Engineer: The target is the RRM domain of Arabidopsis thaliana Binding partner of ACD11 1: RSVKVGNLSSGATEHDIKEFFSFSGEVESIDIQSNEHSAYVTFKETQGAETAVLLSGASIADQSVIIELAPN

The starting design is an antibody Fv: VH: EVQLVQSGAEVKKPGESLKISCKGSGYDFTSYALGWVRQMPGKGLEWMGYIFLKFKLIRYSEKFKVQVTISADKSISTAYLQWSSLKASDTAMYYCARLLIGLDVIQLLDVWGQGTLVTVSS VL: DIVMTQTPLSLSVTPGQPASISCRSSQSLLGSDGNNNLHWYLQKPGQSPQLLIYEVSNRYSGVPDRFSGSGSGTDFTLKISRVEAEDVGVYYCMQALGRTLTFGQGTKVEIK

This is the structural model for those sequences.
């Protein structure tokens, strides 16, 4: 139910991330790892994470991100 | 009514550039991905890639990523497929198709353009 | 990439008789949502491909009920219960599980 978002811009806010991933499904939680330029996004349902991975390479805050499945 | 209307047939020589278009209407163009499919004469369908403007995402199948450029102009709801230097092996019919990516159905080509025939010959 | 293999590549059918087309994938098409990501398209002579059946067995709007799909995992079948003249063309299966979509080779259906 979770994805890791890599190559995340330091300017990306929680709002930016939530708005982006709301396309994929209902977002349950966001855990931003500022020091690693990454975030973990947990969806209410597994399908949200699978749809999100299809969007790997998309831009958040004008920077292309890498989206991969992650353990909860 | 959702429609995809493609530019007309092209006859070109090897080495020439070409940009063909696919105009969408009847839906929010940026909210759906728009893909391209090649069909060489007498052959089957080959997926080339897509553009998804909402996410500023362009994705190519590995076979085509150095051969073509996919782009779009959202102000006129139009996607493009472009070659910088055509080869005779680029002779084919090219279709655009709307790609649904979402909660209900993950990845479905539901509406197709009429096709653009590209002929590259000396 | 996921390889899709169709058999037969060509069918000659007497009008009113059934037809069956097989599609096999190189790996399971079952998604985590429990749906198999397999779709069928028909390309009639001189026309663009058109969506026929999505997610194995769901007929797209306007598709007659003589078309049915079945299967799961790696093996899928499209059946036409009574072939009509308007059904001629090339039928393609397509997998939609991964980031890259792939089509089967196509099965040409003709009336004899």
């Amino acid at each position: 139910r979770s994805v890791k978002v890599g190559n995340l811009s330091s300017g990306a806010t929680e709002h930016d991330i939530k708005e982006f991933f709301s396309f994929s499904g209902e977002v349950e939680s966001i855990d931003i790892q500022s020091n690693e330029h990454s975030a973990y996004v947990t969806f209410k349902e597994t399908q949200g994470a699978e749809t999100a991975v299809l969007l790997s390479g998309a831009s958040i805050a004008d920077q292309s991100v890498i989206i991969e499945l992650a353990p909860n | 009514e959702v429609q995809l209307v493609q530019s007309g047939a092209e006859v070109k020589k090897p080495g020439e550039s070409l940009k063909i278009s696919c105009k969408g209407s009847g839906y929010d163009f940026t909210s759906y991905a728009l893909g391209w499919v090649r069909q060489m004469p007498g052959k089957g369908l080959e997926w080339m890639g897509y553009i998804f403007l909402k996410f500023k995402l362009i994705r190519y199948s590995e076979k085509f990523k150095v051969q073509v450029t996919i782009s779009a102009d959202k102000s006129i709801s139009t996607a493009y497929l472009q070659w910088s230097s055509l080869k005779a092996s680029d002779t084919a019919m090219y279709y655009c198709a709307r790609l649904l990516i979402g909660l209900d159905v993950i990845q479905l080509l539901d509406v197709w353009g009429q096709g653009t025939l590209v002929t590259v010959s000396s | 990439d996921i390889v899709m293999t169709q058999t037969p590549l060509s069918l000659s059918v007497t009008p009113g008789q059934p037809a069956s087309i097989s599609c096999r994938s190189s790996q399971s098409l079952l998604g985590s949502d429990g749906n198999n990501n397999l779709h069928w398209y028909l390309q009639k002579p001189g026309q663009s491909p058109q969506l026929l059946i999505y997610e194995v067995s769901n007929r797209y709007s306007g598709v007659p009920d003589r078309f049915s799909g079945s299967g799961s995992g790696t093996d899928f079948t499209l059946k036409i219960s009574r072939v009509e003249a308007e059904d001629v063309g090339v039928y393609y299966c397509m997998q939609a599980l991964g980031r890259t979509l792939t089509f089967g080779q196509g099965t040409k259906v003709e009336i004899k």

How does it sit?

Analyst: All structures and binding changes here are computed, not measured. H: and L: mark the antibody's heavy and light chains, numbered sequentially along each; unprefixed residues are the target's.

In CDR-H2, H:Phe52, H:Phe55 and H:Leu57 cover a hydrophobic patch around Phe23 and Leu55. H:Phe55 also makes a backbone hydrogen bond with Ser59, H:Lys56 forms a salt bridge with Asp62, and H:Arg59 hydrogen-bonds to the backbone of Leu54 and Ser56. CDR-H3 and CDR-L1 meet the helix bearing Thr46, Gln47, Glu50 and Leu54.

Engineer: What happens with H:leucine 103 to proline together with L:asparagine 35 to glutamate?

Analyst: The pair is predicted to stabilize the complex and becomes the incumbent, the design to beat. In CDR-H3, the leucine only grazes Ser24, Gly25 and Gln47, whereas proline settles against Ser24 and may stiffen the loop. Position L:35, in CDR-L1, has no lasting target contact either way. Since the replacements come together, neither gets individual credit.

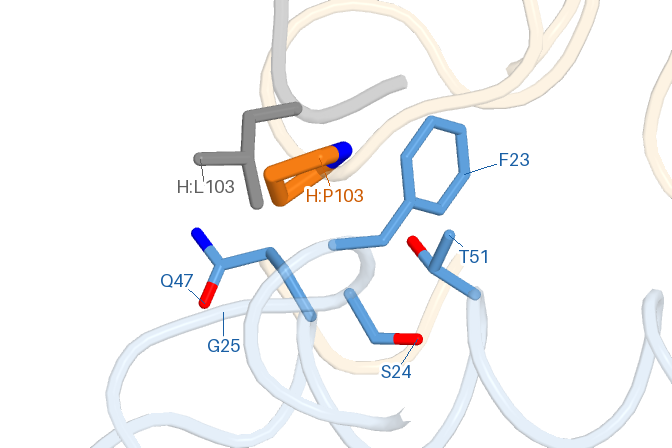
H:leucine 103 to proline, with the old side chain gray, the new one orange, and target residues including Ser24, Gly25 and Gln47 blue. Throughout, dashed lines are the polar contacts of just the one model drawn; some don't hold up in repeat predictions, and the text doesn't count them.

Engineer: And H:isoleucine 106 to glycine?

Analyst: Predicted affinity rises, and the glycine is kept. In the incumbent, this CDR-H3 isoleucine rests on Glu50 and Leu54. Glycine gives up both contacts, while H:Lys54 gains one with Phe23. Perhaps isoleucine, which branches next to the backbone, fits awkwardly enough to cost more than its contacts repay.

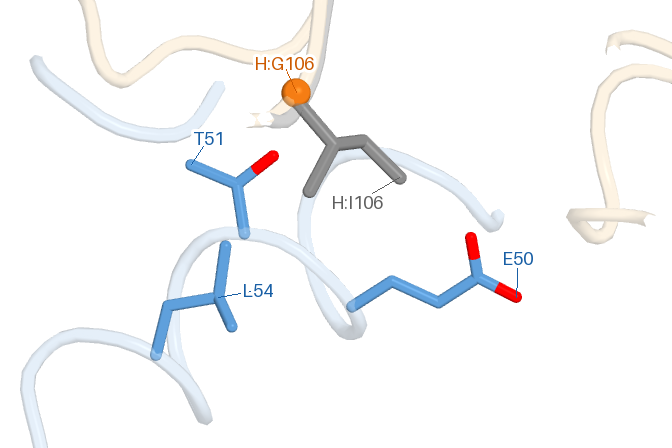
H:isoleucine 106 to glycine, beside target Glu50, Thr51 and Leu54.

Engineer: What about H:leucine 57 to isoleucine, in CDR-H2?

Analyst: It comes out behind in the prediction, so leucine stays. The side chain still meets Leu55 but trades Gly57 for Ala58, and neighboring H:Lys56 loses both its Ser59 contact and its Asp62 salt bridge. New contacts from H:Pro103 to Thr51 and L:Asp33 to Glu50 apparently do not compensate. Moving one branch point seems to disturb how the loop sits.

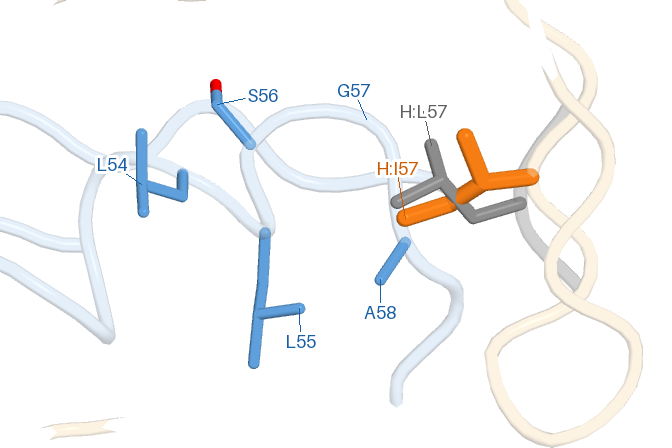
H:leucine 57 to isoleucine, with the target stretch from Leu54 to Ala58.

Engineer: How does H:glutamine 107 to tyrosine fare?

Analyst: Predicted affinity falls sharply, and the incumbent stands. Both side chains lie against Leu54, but H:Lys54 loses Phe23. The rigid ring may be too bulky for this part of CDR-H3, though the contacts hardly explain so large a drop.

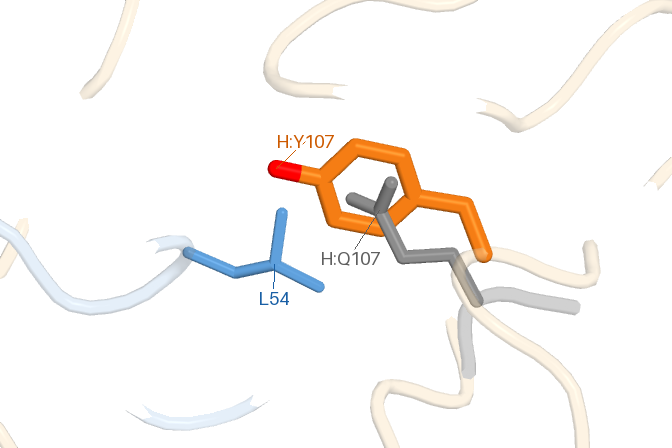
H:glutamine 107 to tyrosine, next to target Leu54.

Engineer: And H:glycine 106 to leucine?

Analyst: This variant comes out ahead in the prediction and is the new incumbent. Where glycine has no steady contact, leucine reaches Glu50, Thr51 and Leu54. With glycine ahead of isoleucine and leucine ahead of glycine, shape appears to matter more than size: branching farther from the backbone may let a hydrophobic group cover the helix without crowding.

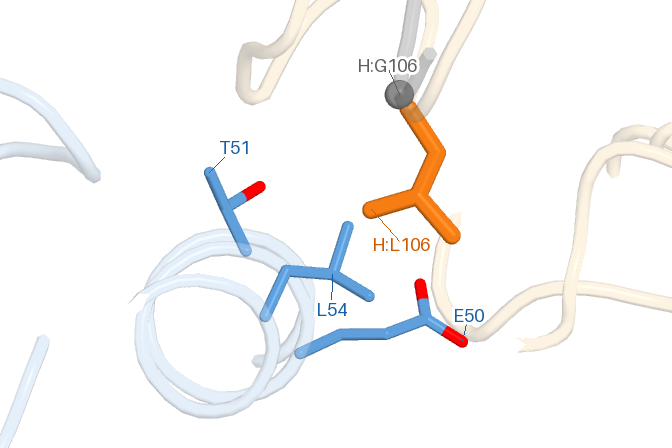
H:glycine 106 to leucine, with target Glu50, Thr51 and Leu54.

Engineer: What does L:arginine 99 to glutamate do?

Analyst: Predicted affinity is about unchanged, so arginine remains. From CDR-L3 it brushes Val53, Leu54, Ser56 and Ile67; glutamate brushes only Leu54. Tolerance of a full reversal suggests that charge matters little here.

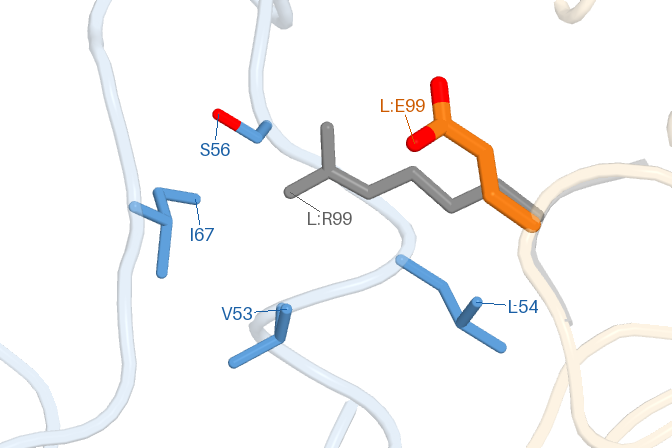
L:arginine 99 to glutamate, near target Val53, Leu54, Ser56 and Ile67.

Engineer: In the same loop, L:leucine 97 to lysine?

Analyst: The prediction is level, and the replacement is not kept. Either residue only skims Glu50, so the added positive charge yields no salt bridge. L:Ser32 gains a hydrogen bond to Gln47, without evident benefit.

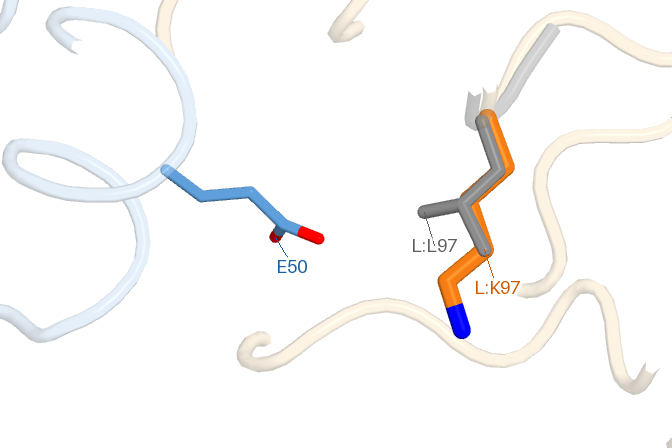
L:leucine 97 to lysine, beside target Glu50.

Engineer: And L:arginine 99 to lysine?

Analyst: It roughly ties in the prediction, leaving the incumbent in place. Lysine keeps the charge and rests on Val53, but that firmer contact seems worth no more than arginine's glancing ones.

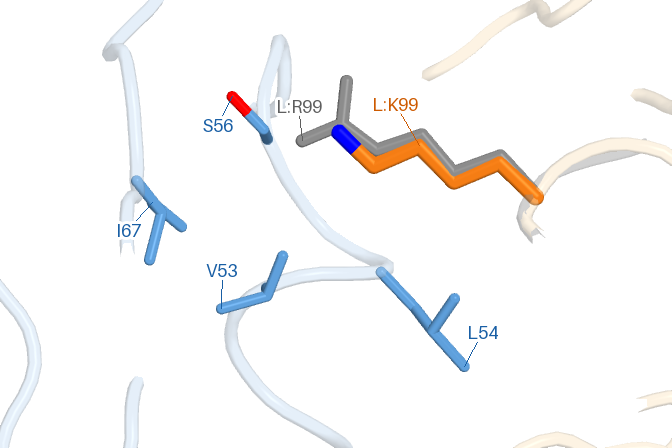
L:arginine 99 to lysine, with target Val53, Leu54, Ser56 and Ile67.

Engineer: What about H:glutamine 107 to lysine?

Analyst: It is predicted to destabilize the complex severely, and glutamine stays. Glutamine lies on Leu54, but the lysine variant cannot be placed reliably on the target, so its contacts are unknown. A charge beside that hydrophobic residue could be costly. Taken with tyrosine, this suggests a need for a neutral side chain of modest bulk.

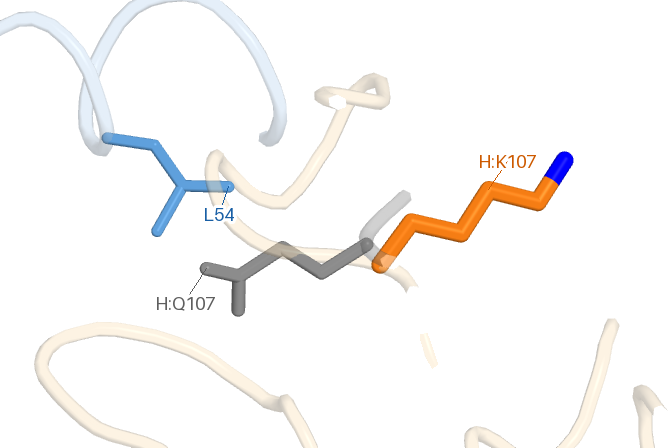
H:glutamine 107 to lysine near target Leu54, with the variant laid onto the earlier design's pose.

Engineer: How about L:serine 32 to threonine, in CDR-L1?

Analyst: Predicted affinity holds steady, and serine is retained. The serine residue hydrogen-bonds with Thr46, Gln47 and Glu50. Threonine keeps the Glu50 bonds and leans on that residue, while letting go of the other two. Their shared hydroxyl and backbone bonds to Glu50 may be what counts.

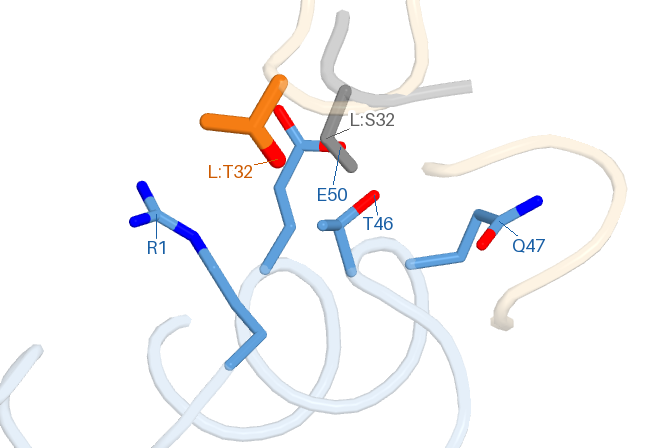
L:serine 32 to threonine, with target Thr46, Gln47 and Glu50.

Engineer: And L:arginine 99 to leucine?

Analyst: The prediction scarcely moves, so the incumbent stays. Leucine exchanges arginine's light touches for packing against Leu54, which H:Ile101 now also meets. Extra hydrophobic contact at this apparent rim of the interface seems to add little.

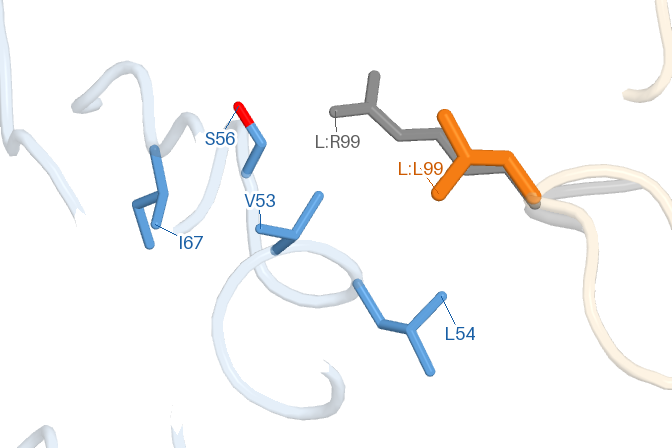
L:arginine 99 to leucine, beside target Val53, Leu54, Ser56 and Ile67.

Engineer: What if H:alanine 33 to proline accompanies L:arginine 99 to leucine?

Analyst: Predicted affinity falls, and neither is kept. L:Leu99 again meets Leu54, while Phe23 gains H:Ile101 and loses H:Lys54. Because the leucine alone is neutral, suspicion falls on the proline, at least in this pairing. Neither residue at H:33 steadily touches the target, so proline may act indirectly by constraining the CDR-H1 backbone.

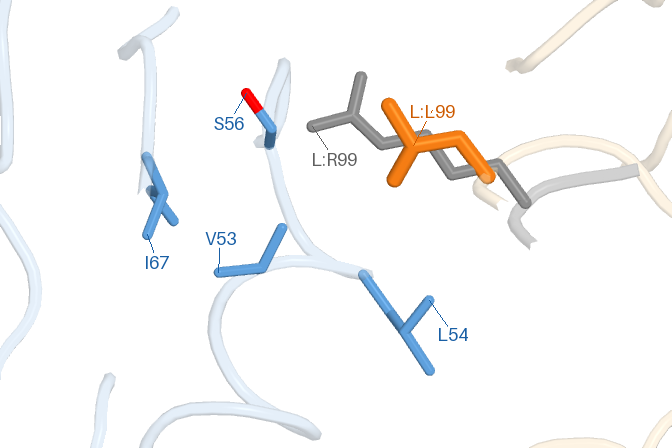
L:arginine 99 to leucine in the paired variant, with target Val53, Leu54, Ser56 and Ile67.

Engineer: And H:proline 103 to glutamine with L:aspartate 33 to asparagine?

Analyst: Together they come out about even in the prediction and are not adopted. Glutamine gives up proline's Ser24 contact and just grazes Phe23, and H:Gly102 loses its backbone hydrogen bond to Thr51. L:Asn33 sits against Gln47 as the aspartate does. Both positions may be tolerant, although opposing effects could cancel.

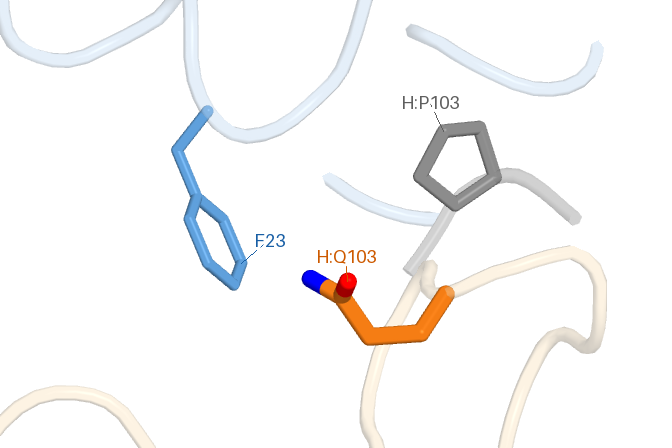
H:proline 103 to glutamine near target Phe23, with the old binder laid onto the new pose.

Engineer: What does H:phenylalanine 52 to glutamine do?

Analyst: It comes out far behind in the prediction, so phenylalanine stays. The ring presses against Phe23 and Leu55, whereas glutamine hardly reaches Phe23, and H:Lys54 loses that residue too. A flexible polar amide is probably a poor substitute for a broad nonpolar face on this patch.

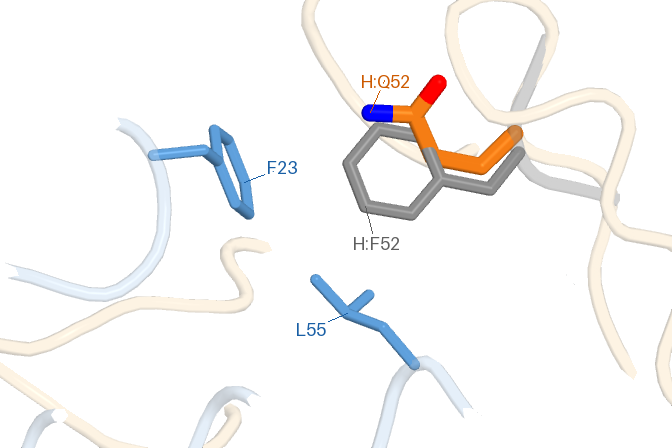
H:phenylalanine 52 to glutamine, with target Phe23 and Leu55.

Engineer: And H:glycine 102 to histidine, in CDR-H3?

Analyst: Predicted affinity is much the same, and glycine remains. Its backbone hydrogen bond to Thr51 gives way to a faint touch from histidine, while H:Ile101 picks up Phe23. The bond may be dispensable, or the new packing may offset its loss.

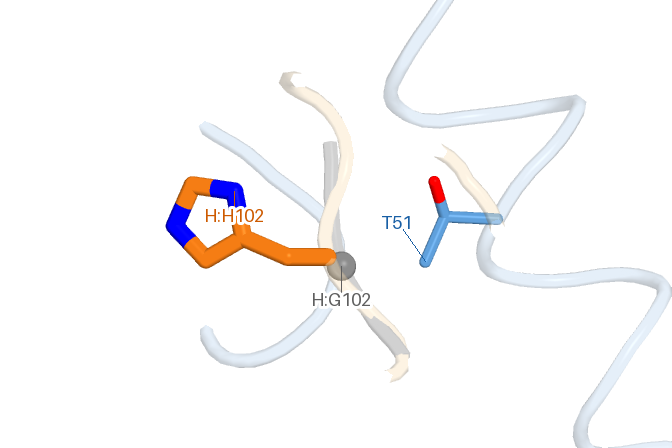
H:glycine 102 to histidine, beside target Thr51.

Engineer: Which design is best overall?

Analyst: The incumbent carrying H:Pro103, H:Leu106 and L:Glu35. It comes out far ahead of the start in the prediction, with a confidently modelled interface. Its sequence is: VH: EVQLVQSGAEVKKPGESLKISCKGSGYDFTSYALGWVRQMPGKGLEWMGYIFLKFKLIRYSEKFKVQVTISADKSISTAYLQWSSLKASDTAMYYCARLLIGPDVLQLLDVWGQGTLVTVSS VL: DIVMTQTPLSLSVTPGQPASISCRSSQSLLGSDGENNLHWYLQKPGQSPQLLIYEVSNRYSGVPDRFSGSGSGTDFTLKISRVEAEDVGVYYCMQALGRTLTFGQGTKVEIK

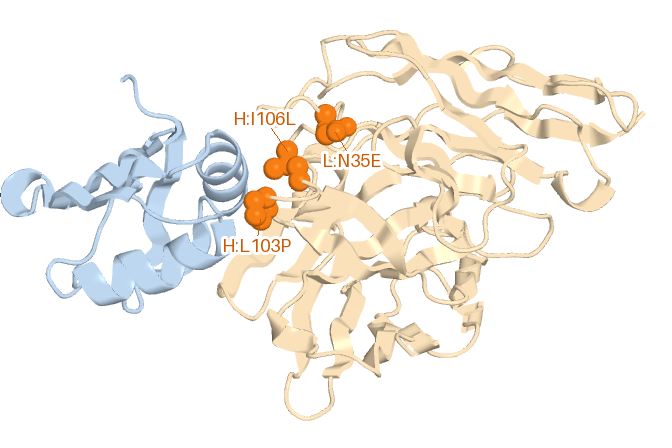
The whole final complex, with the target pale blue, the binder pale orange, and side chains that differ from the start as orange spheres.

Engineer: So what does this target want from a binder?

Analyst: The predictions favor nonpolar cover over Phe23 and Leu55, with an aromatic ring at H:52 and leucine rather than isoleucine at H:57. H:Phe55, the H:Lys56 salt bridge and the H:Arg59 hydrogen bonds complete that surface, though no variant replaces them.

Along the helix from Thr46 to Leu54, they favor leucine at H:106 and glutamine at H:107, and accept either serine or threonine at L:32 for bonding to Glu50. H:Pro103 and L:Glu35 are supported only as a pair, while L:97, L:99 and H:102 tolerate the single replacements tried without gaining from them.

They disfavor a polar amide at H:52, isoleucine at H:57 or H:106, a bulky ring or positive charge at H:107, and probably proline at H:33.